# Substitutions in a minibinder against an archaeal pyridoxamine 5'-phosphate oxidase family protein

The target was a pyridoxamine 5'-phosphate oxidase family protein from Archaea.

Target sequence: MKDSIEVRRYKERAHYDKETLYKILDNSLFCTISFCEKGTPFSIPMNFTRIDEYIYIHGSCETRIIKILSQGVEASVSITIPGNPVISKKLCDYSMNYSSSIIFGKFEPVNDKNEKLNFFIQMAKKFNPNDWENSEIPQEKDLENVCVLKMKLKDFSSKIRI

Starting binder sequence: MSARELMKAAKRAIVEALFGGDQDFLKRYQDAIKSGDVAEFKRLLRQVRPLADEADQRVIDEALRRADEGGAEEMFRAS

The predicted pose of the binder on its target:
Amino acid sequence: MKDSIEVRRYKERAHYDKETLYKILDNSLFCTISFCEKGTPFSIPMNFTRIDEYIYIHGSCETRIIKILSQGVEASVSITIPGNPVISKKLCDYSMNYSSSIIFGKFEPVNDKNEKLNFFIQMAKKFNPNDWENSEIPQEKDLENVCVLKMKLKDFSSKIRI
Amino acid sequence: MSARELMKAAKRAIVEALFGGDQDFLKRYQDAIKSGDVAEFKRLLRQVRPLADEADQRVIDEALRRADEGGAEEMFRAS
Repeated sequence: MKDSIEVRRYKERAHYDKETLYKILDNSLFCTISFCEKGTPFSIPMNFTRIDEYIYIHGSCETRIIKILSQGVEASVSITIPGNPVISKKLCDYSMNYSSSIIFGKFEPVNDKNEKLNFFIQMAKKFNPNDWENSEIPQEKDLENVCVLKMKLKDFSSKIRI
Repeated sequence: MSARELMKAAKRAIVEALFGGDQDFLKRYQDAIKSGDVAEFKRLLRQVRPLADEADQRVIDEALRRADEGGAEEMFRAS
């Protein structure tokens, strides 16, 4: 097991199976993507959608962060679904329930127009499940003007406290 | 089923039958509706029908039936 994905404290909260990961990903709309560029750390919130064994993100091709990630830099992706605070008689025992996952990998460009289209349809189903069908299908030019990136769900761990 | 609900169901059926997306096909479908091209609308529905599951085939068949009976304009306005 890679050191970067191993949960070392409160190991009973750790989950390494895909089923737990997918449940957390499918019940969240955004993530935080972290990477380093020239020694400077970045943490950027982005919308995402899981499709099969990948997570997908998108943005304007002119966006600096999209350009950096498309180069295949090492990145981490954090997803947290907050639960309720856990209150205690001692202030130092205050805590919180949560479901969280972290994924390590590299984003790669999605160049196939039908893969891009499928991503936008799946994202729309997640955002607007009752009425996504009324939105227009993007033209091929629209798909060429947006950048879509994906990361393989290979190196990950989850942590749940309930 | 209203024309609006039928057209939403038909588009969903097409997307499912095409495994989430076929930009060329969906563009043709969308363009046929926008331009009022009933013949192309029906042709595309007949083309995708064999790929759909039984429930979605019924949706496609209802859209084809309404188009054959002069209901295409109402369906296209509802889209």

All structures and changes in binding described here were computed, not measured.

## D24L

With D24L, predicted binding appeared diminished relative to the starting design, which served as the current lead. The substitution removed a charge from binder helix 2, but neither version could be placed reliably on the target, so no contact explained the loss.

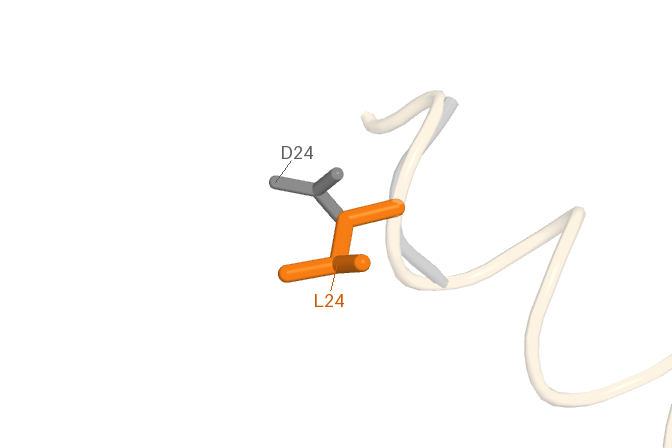
D24L with the old binder overlaid on the new pose, the old side chain gray and the new one orange; target residues, blue in the close-ups, are too distant to appear. Only one of the repeated predictions is pictured each time, with dashes for its possible hydrogen bonds; some don't hold up in repeat predictions, and the text doesn't count them.

## R12E

The R12E variant was predicted to bind less well than the current lead. A charge in binder helix 1 was reversed, and the placement stayed uncertain.

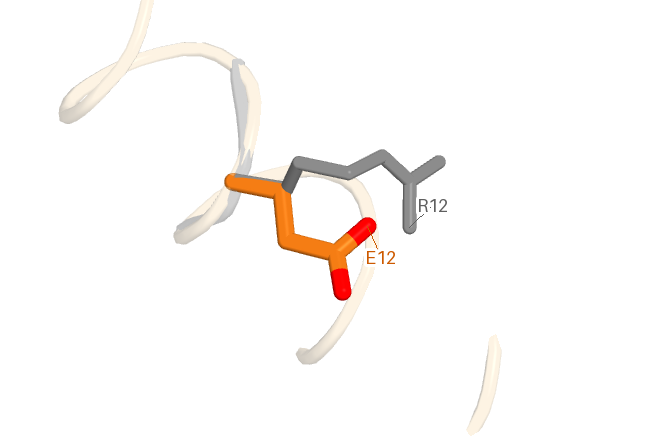
R12E with the old binder overlaid on the new pose and no target residue near enough to draw.

## G21I

The predicted outcome for G21I, against the current lead, was a loss. A branched side chain probably restricted this binder loop, though there was no dependable complex in which to check.

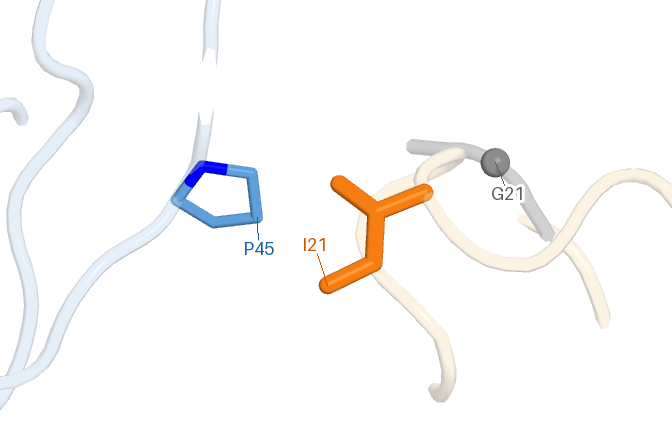
G21I with the old binder overlaid on the new pose, beside target Pro45.

## D31F

With D31F, modelled binding appeared weakened. An aromatic ring replaced an acid in binder helix 2 without settling the binder on a site, and the starting design remained the current lead.

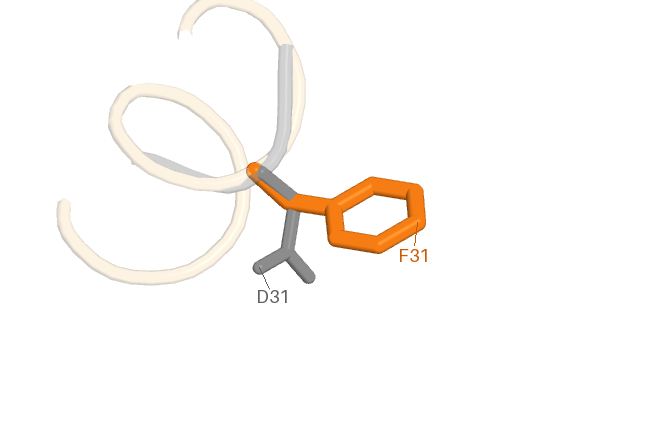
D31F with the old binder overlaid on the new pose and no target residue within drawing range.

## Q23L

For Q23L, the prediction was a gain over the current lead, and a credible binding arrangement emerged where there had been none. Leu23, in binder helix 2, nestled against target Lys113, Leu117, Glu140 and Leu143, while its backbone hydrogen-bonded to Asn114. The target's leucines and the aliphatic stretches of its charged side chains likely suited a nonpolar residue better than glutamine. Q23L was carried forward.

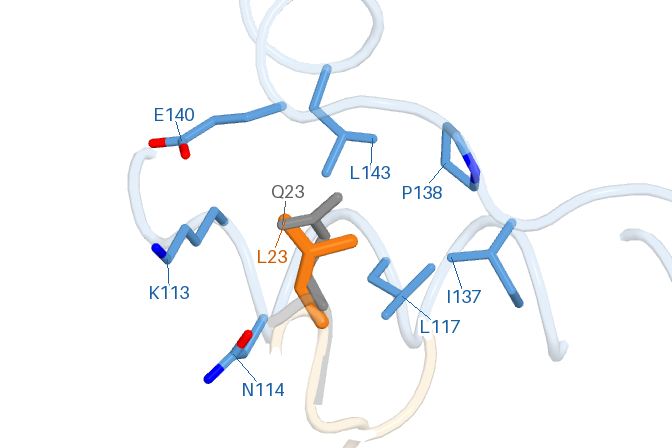
Q23L among target Lys113, Asn114, Leu117, Ile137, Pro138, Glu140 and Leu143.

## K8Y and G21L

The computed outcome for K8Y with G21L was a large loss. Lys8, in binder helix 1, had formed a salt bridge with target Asp131, hydrogen-bonded to the Asn130 backbone and lain against Asp131 and Glu133. Binder Gly21 had only grazed target Asn114 and Asn118. The variant had no reliable placement. Losing the charge or crowding the loop could each have been responsible.

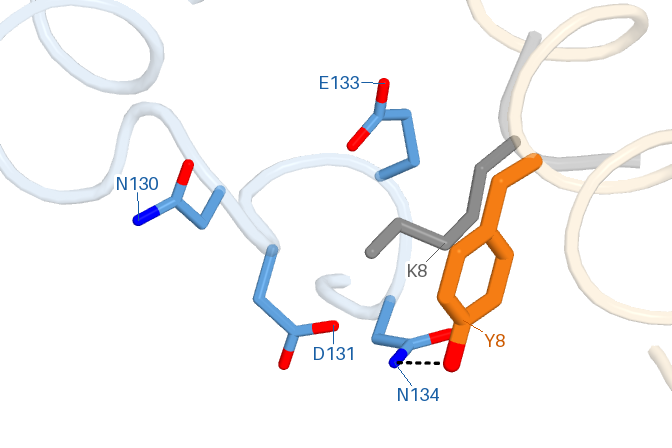
K8Y with target Asn130, Asp131, Glu133 and Asn134.

## Q30M

In the presence of Q30M, predicted binding appeared diminished. Gln30, in binder helix 2, had rested on target Glu136 and Ile137 and hydrogen-bonded to the Ile137 backbone. Methionine, which lacks the amide, kept no lasting contact. The salt bridges from binder Arg4 to target Asp131 and binder Lys34 to target Glu136 also disappeared, suggesting that the glutamine helped position the wider interface.

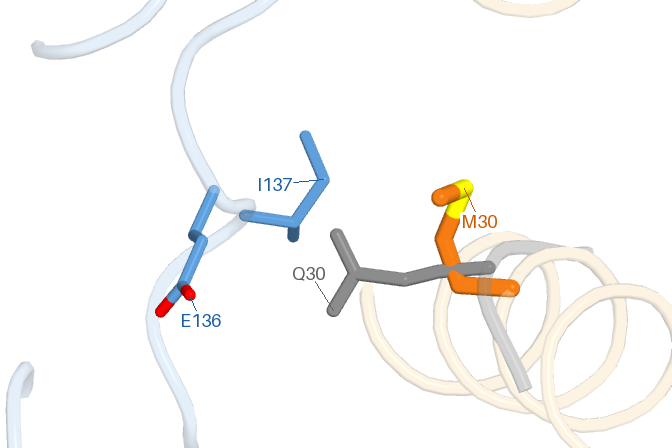
Q30M beside target Glu136 and Ile137.

## E16D and Q47E

The variant carrying E16D and Q47E was predicted to bind better than the current lead. In binder helix 1, the shorter Asp16 kept the salt bridge that glutamate had made with target Lys125. Position 47, in helix 3, had no persistent target contact before or after. Elsewhere, the backbone of binder Gly21 gained a hydrogen bond to target Asn114, perhaps through a small shift in seating. Neither substitution could be credited alone, and both were kept.

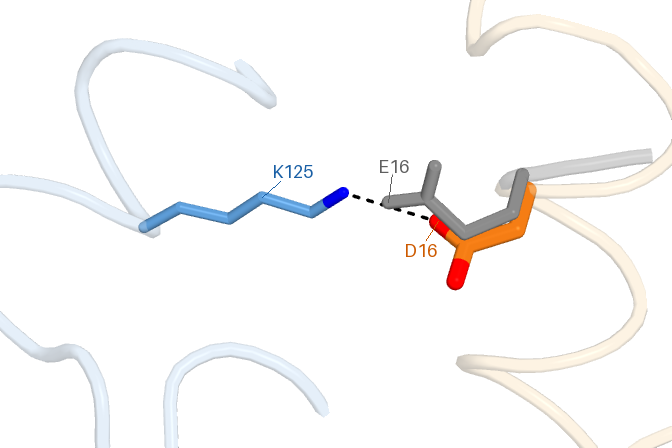
E16D beside target Lys125.

## R12V

Against the current lead, the predicted outcome for R12V was a large loss. Binder Arg12 had lain on target Trp132, hydrogen-bonded to the Pro129 backbone and formed a salt bridge with Glu133. Valine touched Trp132 and Glu133 but could make neither polar interaction. Binder Lys8 also lost its bonds to target Asn130 and Asp131, and binder Gln30 came away from target Glu136. A long, positive side chain seemed to hold this region in place.

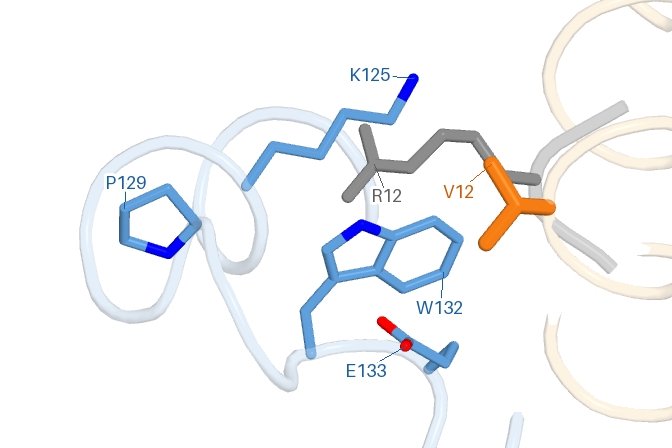
R12V with target Lys125, Pro129, Trp132 and Glu133.

## V15A

With V15A, modelled binding appeared reduced. Val15, in binder helix 1, had packed against target Ile121 and Trp132, whereas alanine reached only Trp132. The smaller side chain probably left this hydrophobic patch underfilled.

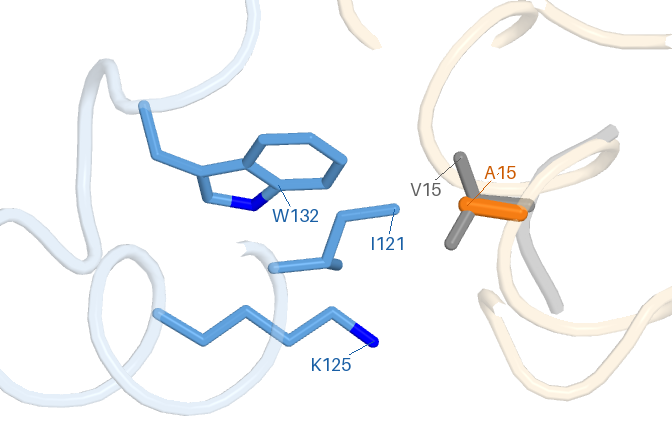
V15A with target Ile121, Lys125 and Trp132.

## K34E

For K34E, the prediction was a loss relative to the current lead. Lys34, in binder helix 2, had formed a salt bridge with target Glu136, and the substitution put two negative charges close together instead. Their repulsion may also explain why binder Gln30 no longer rested on that glutamate.

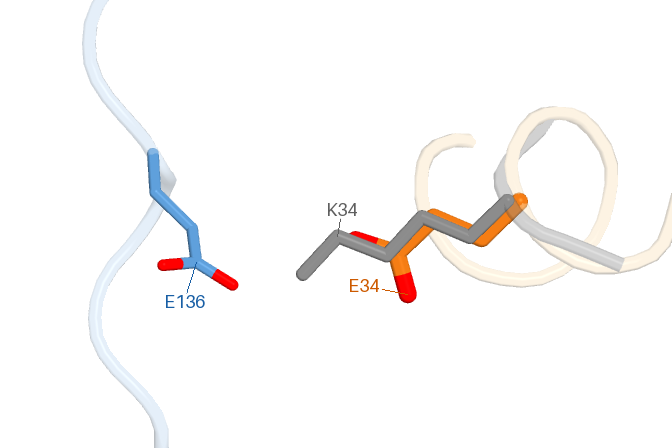
K34E beside target Glu136.

## D22Y and L23W

The computed outcome for D22Y with L23W was a steep loss. Asp22, in the binder loop, had brushed target Asn114 and Leu117, while binder Leu23 had occupied the patch around target Leu117 and Leu143. With both aromatics present, the complex was no longer well defined. Tryptophan may have been too bulky, but its effect was not separated from that of the tyrosine.

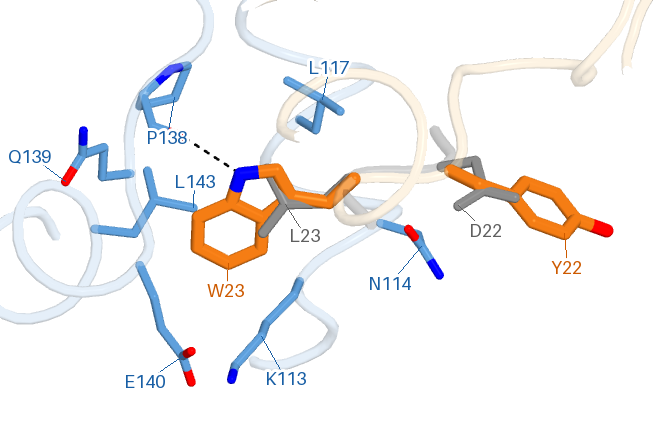
L23W and D22Y with target Lys113, Asn114, Leu117, Pro138, Gln139, Glu140 and Leu143.

## D22T

In the presence of D22T, predicted binding appeared greatly diminished, and the placement again became uncertain. Binder Asp22's marginal contacts did not explain so large an effect. An aspartate just ahead of a helix often caps it and shapes the adjoining turn, a role that threonine and tyrosine may both have filled less well here. The result also showed that a change at position 22 could undo the complex with Leu23 intact.

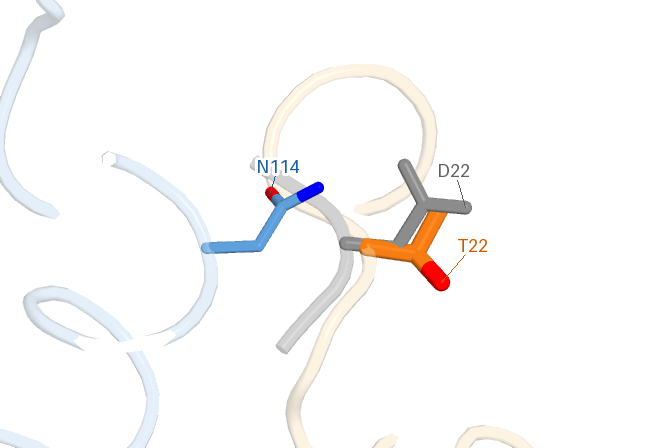
D22T beside target Asn114.

## K8P and D24Q

The variant with K8P and D24Q was predicted to bind far less well than the current lead, and had no dependable placement. The substitutions removed the charges behind the salt bridges from binder Lys8 to target Asp131 and binder Asp24 to target Lys113. Proline may also have distorted helix 1. These effects could not be told apart.

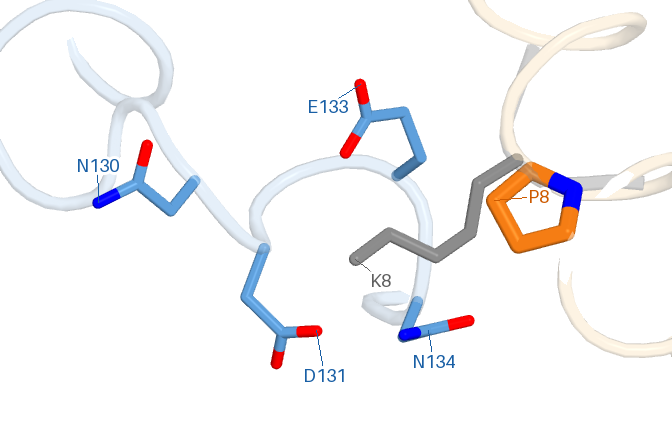
K8P with target Asn130, Asp131, Glu133 and Asn134.

## K8Q

The predicted outcome for K8Q, against the current lead, was a loss. Binder Gln8 hydrogen-bonded to target Asp131 and still lay against Glu133, but lysine's salt bridge and its bond to the Asn130 backbone were gone. A neutral polar group seemed only a partial replacement beside this acidic stretch, consistent with the losses in the paired trials containing tyrosine and proline.

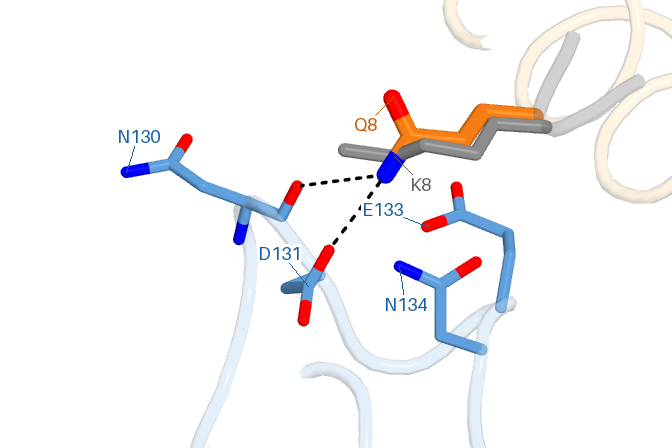
K8Q with target Asn130, Asp131, Glu133 and Asn134.

## K27L

With K27L, predicted binding appeared greatly enhanced. Lys27, in binder helix 2, had only skimmed target Ile137 and Gln139, whereas leucine packed against both. A compact nonpolar side chain probably covered the isoleucine better than a flexible, charged one. The substitution was retained.

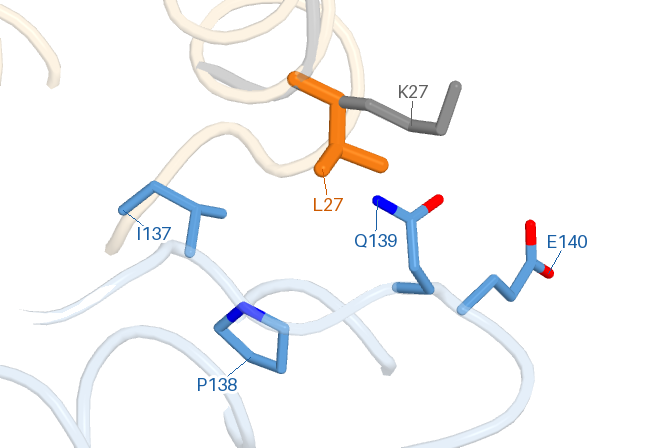
K27L with target Ile137, Pro138, Gln139 and Glu140.

## The resulting design and what the target wants

The best design combined E16D, Q23L, K27L and Q47E. It had a confidently modelled interface and was predicted to bind far better than the starting design.

Final binder sequence: MSARELMKAAKRAIVDALFGGDLDFLLRYQDAIKSGDVAEFKRLLREVRPLADEADQRVIDEALRRADEGGAEEMFRAS

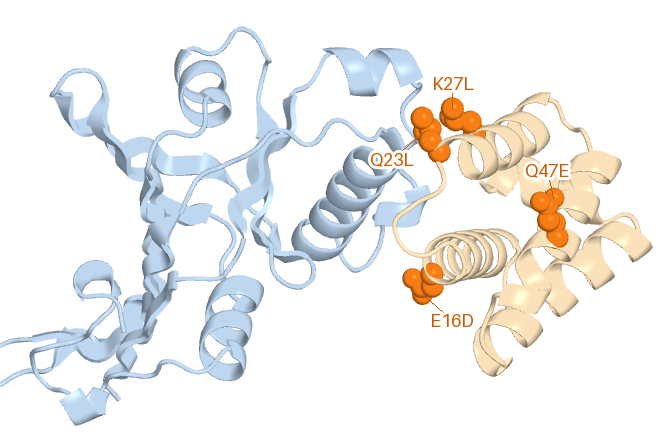
The whole final complex, with the target pale blue, the binder pale orange and the side chains that differ from the start as orange spheres.

The predictions favored a hydrophobic core contributed by binder helices 1 and 2. Leucine suited position 23, against target Leu117 and Leu143, and position 27, against target Ile137 and Gln139. Binder Val15 covered target Ile121 and Trp132, and binder Leu26, which was never varied, added packing on Ile137.

Around that core, they favored complementary charges: binder Arg4 and Lys8 at target Asp131, binder Lys34 at target Glu136, and binder Asp16 and Asp24 at target Lys125 and Lys113, although Asp24 also lay near the like charge of target Glu140. Arginine was preferred at binder position 12, even though the final model showed it only packing on target Trp132 and Glu133. The target's exposed backbone called for hydrogen-bonding side chains, supplied by binder Gln30 at Ile137, Lys8 at Asn130 and the untested Lys11 at Glu133 and Ser135.

The predictions argued against removing the positive charges at binder positions 8 and 12, placing an acid at 34, shrinking Val15 or giving up the amide at 30. They also favored leaving Gly21 and Asp22 alone, since every variant that altered this loop was predicted to bind less well, despite its sparse contact with the target.